# Fitting a nanobody to a mixed surface on a phage protein

The site on this phage protein combines helix, strand and loop, and sets acidic side chains beside nonpolar ones. A binder must cover the oily patches without stripping water from charges it cannot compensate. Here the binder is a 126-residue nanobody. Every structure and every verdict on binding comes from computation rather than experiment.

Target sequence: MHQNNLIYKGYRLTAKVSRAGGAIQLEAQPSGPVFTASITVVQAGAVQEGGDEYPVPQFAEGGFVYSPREAVHAAILHGREIVDGLTNTPS

Starting nanobody: EVQLLESGGGLVQAGDSLRLSCAASGRTSSIFDMGWFRQAPGKEREFVAAIYWRAGVAYYADSVKGRFTISRDNAKNTVYLQMNSLKPEDTAIYYCAAKLRGYSSSYYTPDTYNYWGQGTQVTVSS

The two are predicted to dock like this:
Amino acid sequence: MHQNNLIYKGYRLTAKVSRAGGAIQLEAQPSGPVFTASITVVQAGAVQEGGDEYPVPQFAEGGFVYSPREAVHAAILHGREIVDGLTNTPS
Amino acid sequence: EVQLLESGGGLVQAGDSLRLSCAASGRTSSIFDMGWFRQAPGKEREFVAAIYWRAGVAYYADSVKGRFTISRDNAKNTVYLQMNSLKPEDTAIYYCAAKLRGYSSSYYTPDTYNYWGQGTQVTVSS
Repeated sequence: MHQNNLIYKGYRLTAKVSRAGGAIQLEAQPSGPVFTASITVVQAGAVQEGGDEYPVPQFAEGGFVYSPREAVHAAILHGREIVDGLTNTPS
Repeated sequence: EVQLLESGGGLVQAGDSLRLSCAASGRTSSIFDMGWFRQAPGKEREFVAAIYWRAGVAYYADSVKGRFTISRDNAKNTVYLQMNSLKPEDTAIYYCAAKLRGYSSSYYTPDTYNYWGQGTQVTVSS
């Protein structure tokens, strides 16, 4: 999970990966675990009481992936979109 | 404490447009995102769209992508849902919802939202 963070345009993005059983998708019956993630966005170097945690759309509606790496990748991509919105800049 | 007031619902024909509004009042500085859910008779309340209050990034359920647009006016503490190309399947009570900062859930389900409006009926006849 250490590769789960990145500094992007002055923000630290940290993917928070969750392992899930069948509770998230009742019809799915995978033989192994499934993964989702959220993304935490904190302005780097600021005096902070904490960052904001954002859902990742594909997971927020019940989707999942079969590897932690895929979950991290999806979360980080979404975090860059969030930061672009916060800074009013394109990626 | 946040109060949400929806408006703009009504009866329209398939293919028509409607615009819903949701005005937030009270302690609105704590809002993380605002969104819309809908509930058709005999179905569970389902996610439609949400927008992050600060970042302005919007999300849509697959069933409404390309037809619905969510937007915000932070000066008025109001979100809008522009609904184009309406279908009979869009018939539902539409609820505005607000999620507060510090909430850690990663899902767009009704139980992750802290405040709700009373709902506004949208009926689309064929």

Residues are numbered sequentially along each chain, not by an antibody scheme. Each round alters the current lead, the best design so far, and is judged against it.

## Round 1: A55G and Y107W

This variant looks like a worse binder than the current lead in the prediction. In the lead, A55 in CDR2 rests against target I82 and L86, and Y107 in CDR3 against target A60. The variant cannot be placed reliably. Either the lost methyl group or the bulkier ring could be responsible.

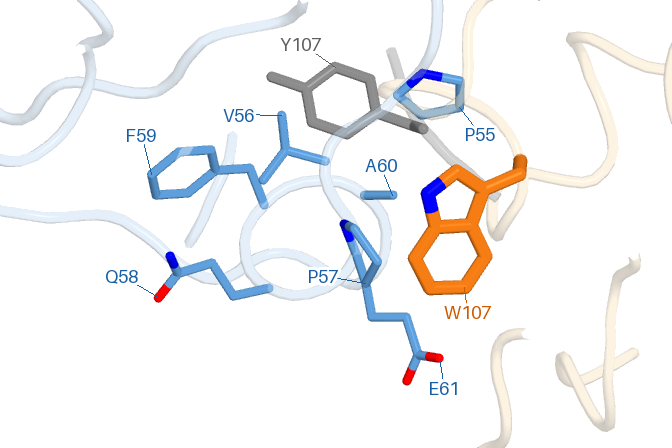
Y107W laid onto the earlier pose near target P55, F59 and A60, with the old side chain gray, the new one orange and target residues blue. Each close-up shows one of several predicted models, with close polar atoms joined by dashes; the discussion ignores those that don't recur across predictions.

## Round 2: Y52H

Relative to the current lead, Y52H weakens the predicted interaction. This CDR2 tyrosine lies against target Y54, P55 and I82 and hydrogen-bonds to the P55 backbone. Histidine yields no dependable pose, perhaps because its shorter, more polar ring cannot span those partners.

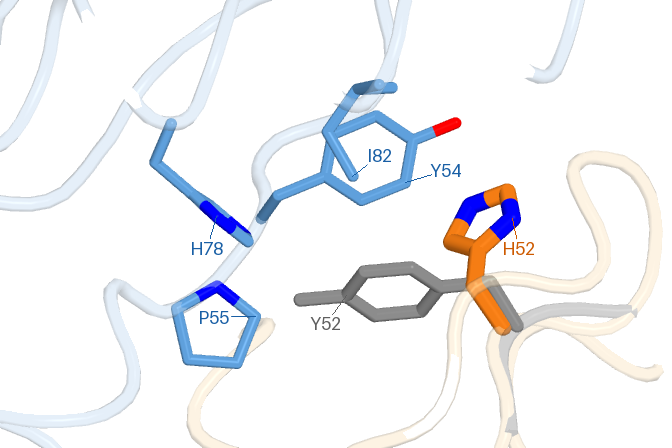
Y52H laid onto the earlier pose beside target Y54, P55, H78 and I82.

## Round 3: Y59M

Y59M leaves predicted binding about level and is not kept. Binder Y59, in CDR2, contacts target P57 and H78 and hydrogen-bonds to the latter. Methionine only grazes P57, but binder Y107 now meets that proline, which may offset the loss.

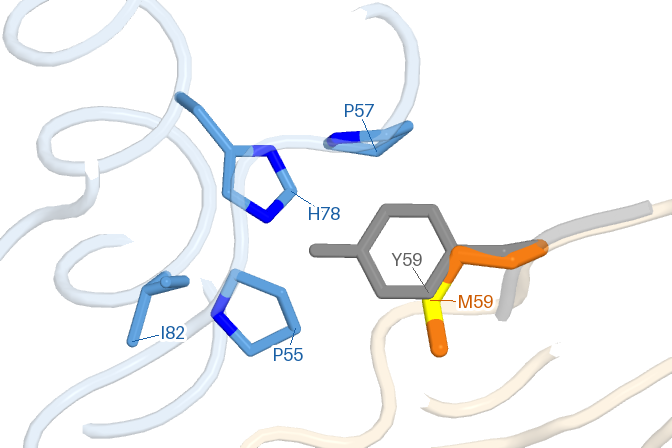
Y59M with target P55, P57, H78 and I82.

## Round 4: Y52S

The Y52S variant is predicted to bind less well than the current lead. Its position on the target is uncertain. Serine retains a hydroxyl but presumably cannot reach the backbone of target P55, and it has no ring to cover target Y54 and I82.

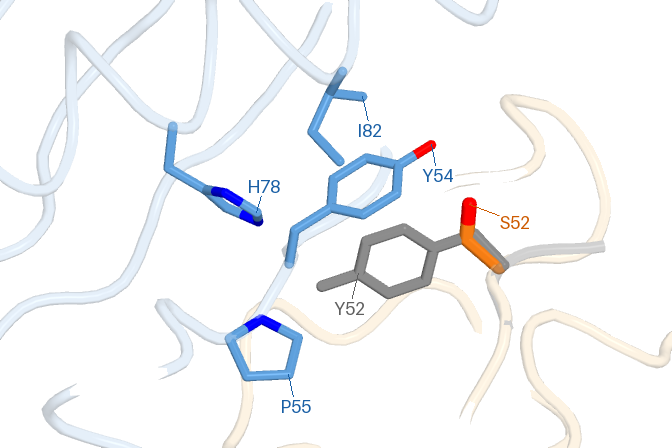
Y52S laid onto the earlier pose near target Y54, P55, H78 and I82.

## Round 5: V57P

Against the current lead, V57P makes the modelled interaction weaker. Binder V57, in CDR2, leans on E81 and I82 in a target helix, and with proline no trustworthy arrangement emerges. Proline restricts the backbone and removes an amide hydrogen, which may distort this stretch.

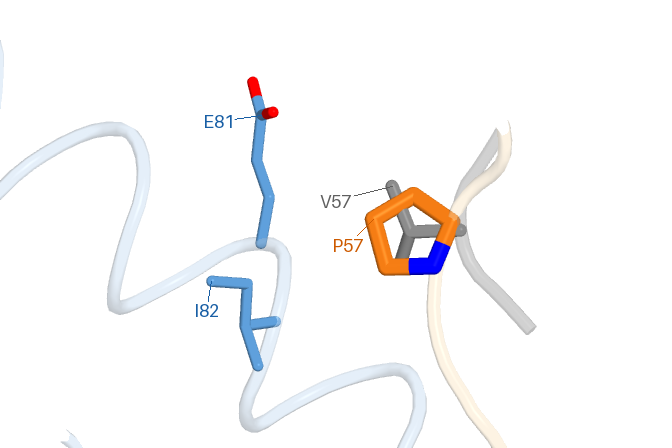
V57P with target E81 and I82.

## Round 6: F32L

F32L moves predicted binding upward, and the variant becomes the lead. Leucine at this CDR1 position meets target D52 and Y54, just as phenylalanine does. The differences lie in CDR2: binder Y52 gives up its packing with target P55 and gains a hydrogen bond to target H78, while binder A55 reaches target G85. The smaller side chain may let CDR2 settle closer to the helix.

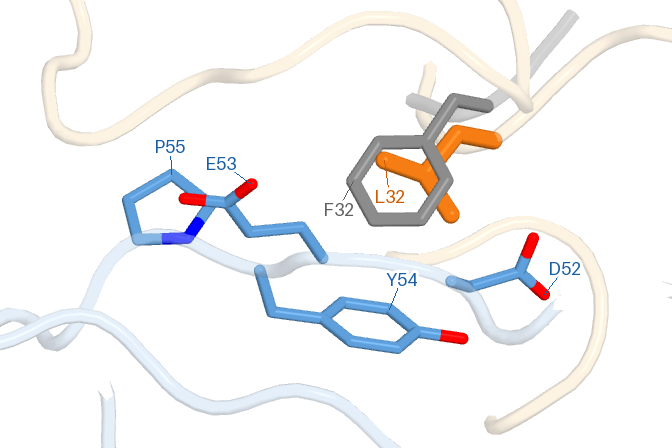
F32L beside target D52, E53, Y54 and P55.

## Round 7: S106G and N114D

This CDR3 double variant is expected to bind less well than the current lead. Binder S106 brushes target S38, E53 and P55, among others, and glycine is similarly peripheral. Position 114 makes no lasting contact either way, and binder Y59 gains a hydrogen bond to target E81. These contacts explain no decline, and neither replacement can be singled out.

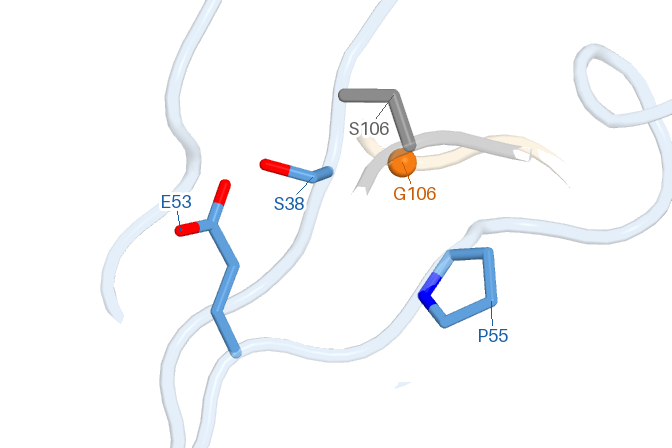
S106G near target S38, E53 and P55.

## Round 8: G102D

Compared with the current lead, G102D weakens the computed interaction. Neither residue at this CDR3 position holds a contact with the target, yet binder A55 loses target I82 and G85. The effect seems indirect: the loop may need glycine's flexibility, or the acidic site may disfavor another negative charge.

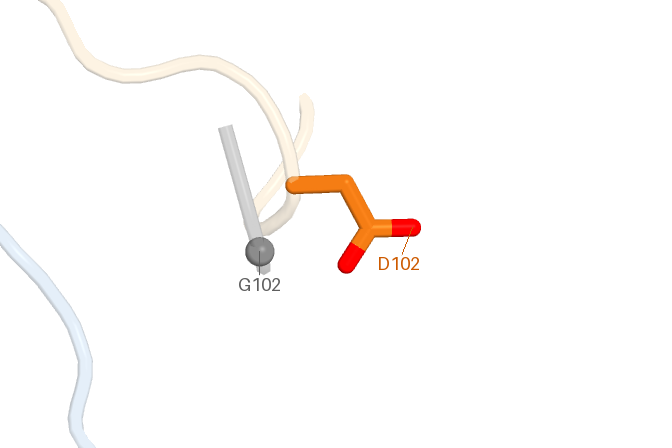
G102D, with no target residue close enough to draw.

## Round 9: Y59I

With Y59I, predicted binding rises, and the replacement is carried forward. By now the CDR2 tyrosine contacts only target P57, and isoleucine does the same. A compact, branched side chain may suit proline's nonpolar ring, whereas flexible methionine brought no gain in the starting design.

Other changes look unfavorable. Binder D62 approaches the like-charged target E61, binder F47 leaves E61, and binder Y108 loses a backbone hydrogen bond with target A60. The contacts alone therefore do not account for the gain.

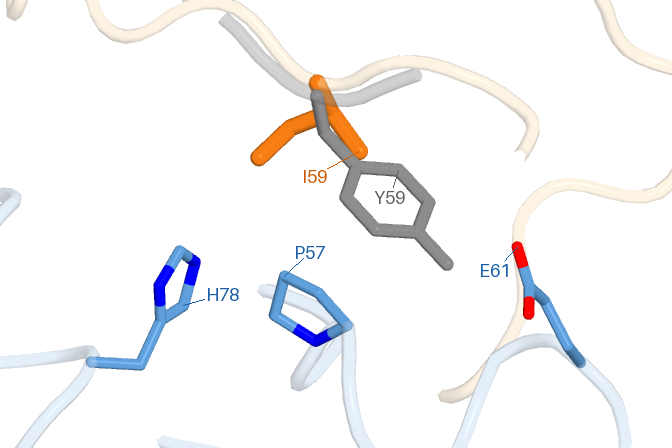
Y59I with target P57, E61 and H78.

## Round 10: Y107I

The Y107I variant looks like a far worse binder than the current lead in the model. The CDR3 tyrosine covers target A60, whereas the isoleucine variant has no reliable placement. Since the variant containing tryptophan here also fared poorly, tyrosine's particular shape or hydroxyl may matter more than hydrophobicity.

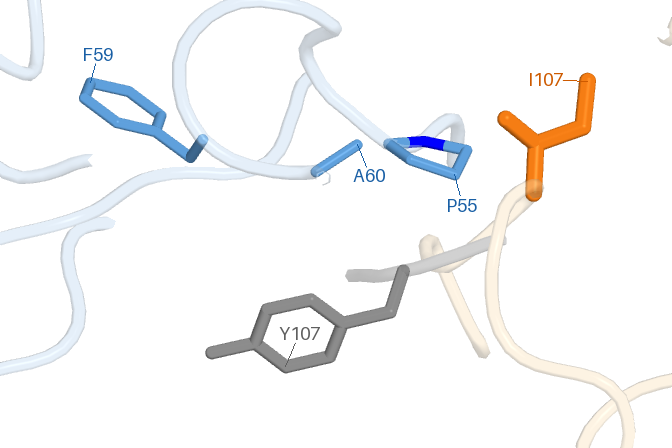
Y107I laid onto the earlier pose near target P55, F59 and A60.

## Round 11: S104L

Relative to the current lead, S104L makes the predicted interaction weaker. The CDR3 serine hydrogen-bonds to target E53, while leucine merely lies against it. Binder Y107 picks up target I24, and binder D62 moves away from target E61, but depriving a carboxylate of its polar partner plausibly costs more.

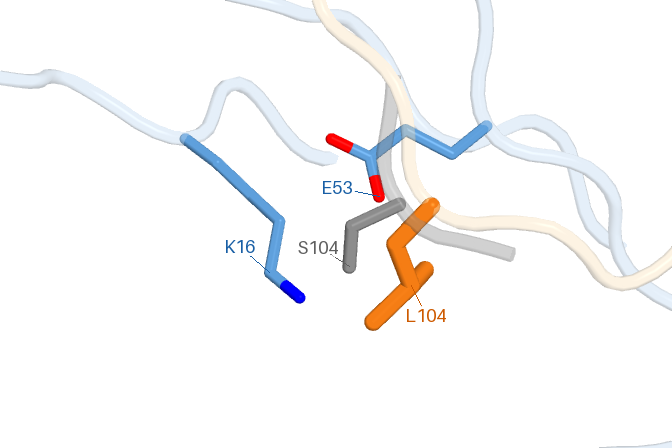
S104L beside target K16 and E53.

## Round 12: Y52T and R101Y

Predicted binding falls sharply with this pair. In the lead, binder Y52 contacts target Y54, H78 and I82, with a hydrogen bond to H78, and R101 in CDR3 forms a salt bridge with target D52. Threonine lacks the ring, the new tyrosine lacks the charge, and no credible pose remains. The two losses cannot be weighed separately.

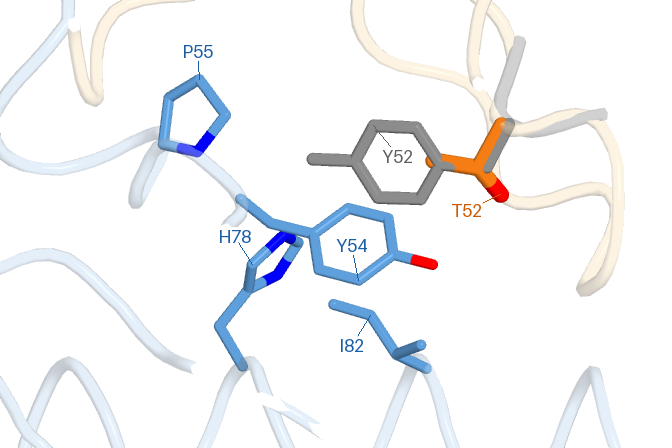
Y52T laid onto the earlier pose near target Y54, P55, H78 and I82.

## Round 13: Y52F and A55V

This CDR2 variant is predicted to be a far worse binder than the current lead. It cannot be positioned with confidence. Phenylalanine lacks the hydroxyl that bonds to target H78, and valine adds bulk where alanine sits against target I82, G85 and L86. A missing bond, crowding or both could be the cause.

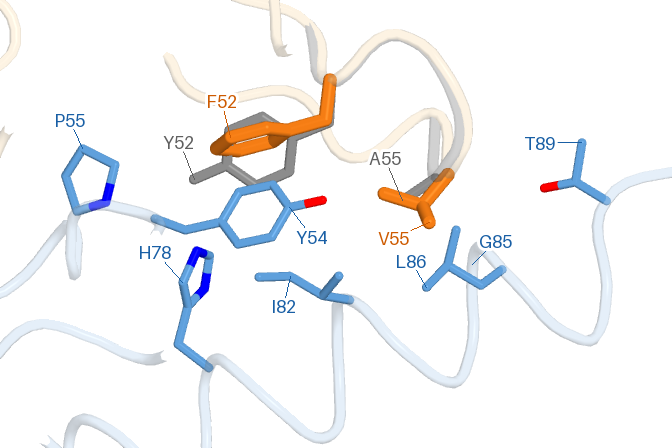
Y52F and A55V laid onto the earlier pose by target Y54, H78, I82, G85 and L86.

## Round 14: L32F and Y103S

Against the current lead, these replacements weaken the modelled interaction. The restored phenylalanine still meets target D52 and Y54, while serine at CDR3 position 103 loses tyrosine's faint contact with target E53. Binder Y107 gains target I24, but binder Y52 loses target H78 and binder A55 loses target G85. This reverses the gains of round 6 and suggests position 32, although Y103S may contribute.

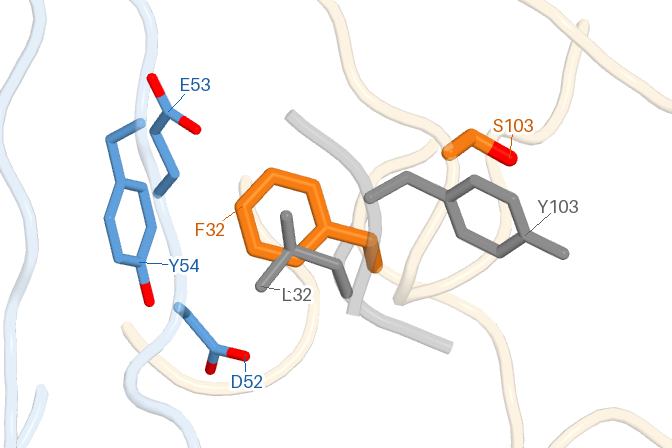
L32F and Y103S with target D52, E53 and Y54.

## Round 15: S106W

S106W sends predicted binding upward and joins the lead. Where the CDR3 serine only skims the target, tryptophan spreads over target strand residues K16, V17, S18, A37 and S38 and hydrogen-bonds to target E53. Indole offers both a broad face and an NH donor, which probably suits a strand surface bordered by a carboxylate. Binder D62 also ceases to crowd target E61.

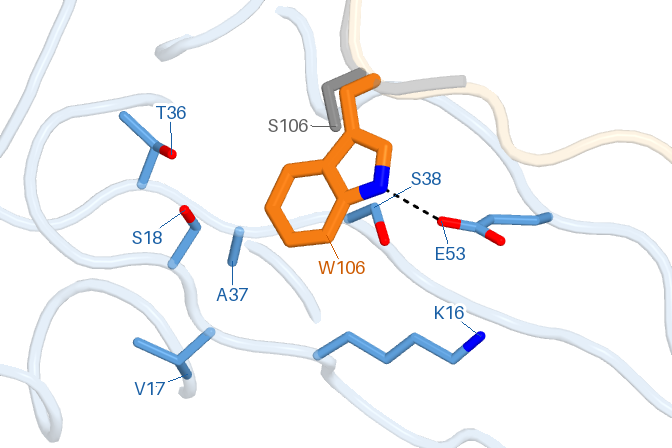
S106W with target K16, V17, S18, A37, S38 and E53.

## Round 16: N114D

The N114D variant, now tested alone, is expected to bind less well than the current lead. Neither side chain at this CDR3 position engages the target, and binder Y108 regains its backbone hydrogen bond with target A60. The contacts leave the decline unexplained, though longer-range repulsion from the acidic site is possible.

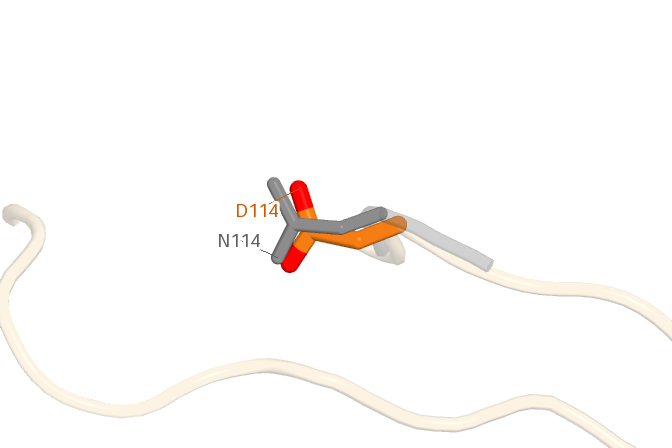
N114D, with no target residue near enough to show.

## Round 17: S105M

Compared with the current lead, S105M weakens the computed interaction. The CDR3 serine sits against target P55, whereas methionine reaches target E53 and Y54. Binder Y52 and Y108 gain hydrogen bonds to the target backbone at P55 and A60, respectively, but binder S104 loses its bond to E53. As in round 11, the carboxylate may be poorly served by a nonpolar neighbor.

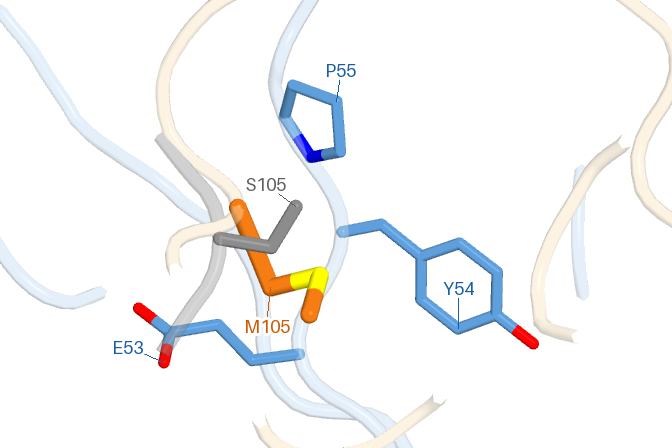
S105M beside target E53, Y54 and P55.

## Round 18: L32P

Predicted binding drops steeply with L32P. Leucine's contacts with target D52 and Y54 give way to an uncertain pose. Proline is also nonpolar, but it has less reach and may bend CDR1 out of shape.

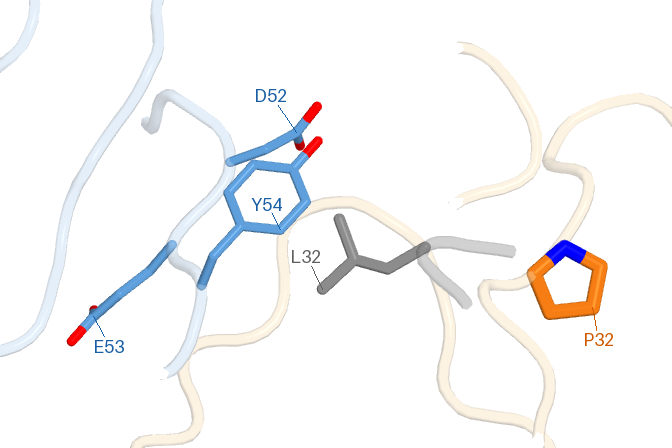
L32P laid onto the earlier pose near target D52, E53 and Y54.

## Round 19: M34I and Y103R

This variant looks like a better binder than the current lead in the prediction, and both replacements are kept. Position 34 in CDR1 stays clear of the target, and arginine at 103 only grazes target E53, as tyrosine does. The contacts do not explain the gain. Attraction to the acidic strand or better packing within the nanobody could contribute, but neither replacement is isolated.

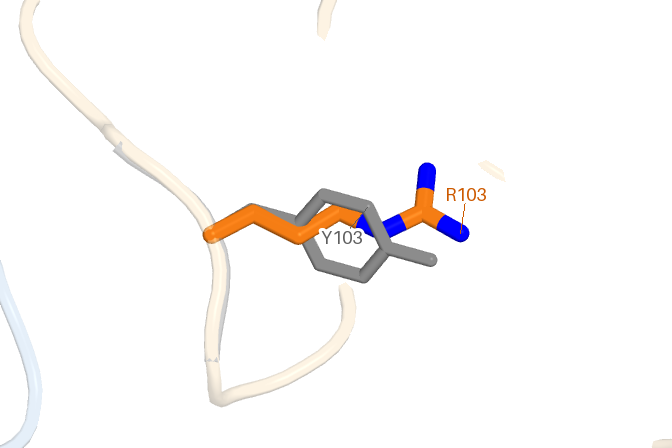
Y103R, with no target residue close enough to draw.

## The resulting design

The best design carries F32L, M34I, Y59I, Y103R and S106W. It has a confidently modelled interface and is predicted to bind far better than the starting nanobody.

Final nanobody: EVQLLESGGGLVQAGDSLRLSCAASGRTSSILDIGWFRQAPGKEREFVAAIYWRAGVAIYADSVKGRFTISRDNAKNTVYLQMNSLKPEDTAIYYCAAKLRGRSSWYYTPDTYNYWGQGTQVTVSS

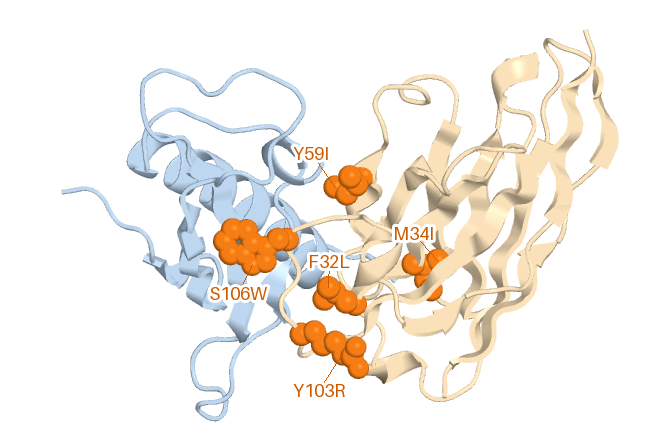
The whole final complex, with the target pale blue, the binder pale orange and side chains that differ from the start as orange spheres.

## What the target asks of a binder

Along the target's helical surface, the predictions favor a close fit. Binder Y52 supplies a ring for target Y54 and I82 and a hydroxyl for target H78, and every variant replacing it fares worse. Small A55 lies against target I82, G85 and L86, V57 against target E81, and branched I59 against target P57. Binder Y107 and Y108 cover target A60, with S105 and Y108 meeting target P55.

On the strands, the predictions favor positive charge and hydrogen-bond donors alongside nonpolar cover. Binder R54 and R101 form salt bridges with target D52, and L32 fits against target D52 and Y54. Binder W106 covers target K16, S18, A37 and S38 while bonding to target E53.

They disfavor proline at binder positions 32 and 57, aspartate at 102 and 114, isoleucine at 107, and longer nonpolar side chains in place of the serines at 104 and 105. In these models, extra bulk pays at 106, where it covers new surface and also gives the neighboring carboxylate a partner.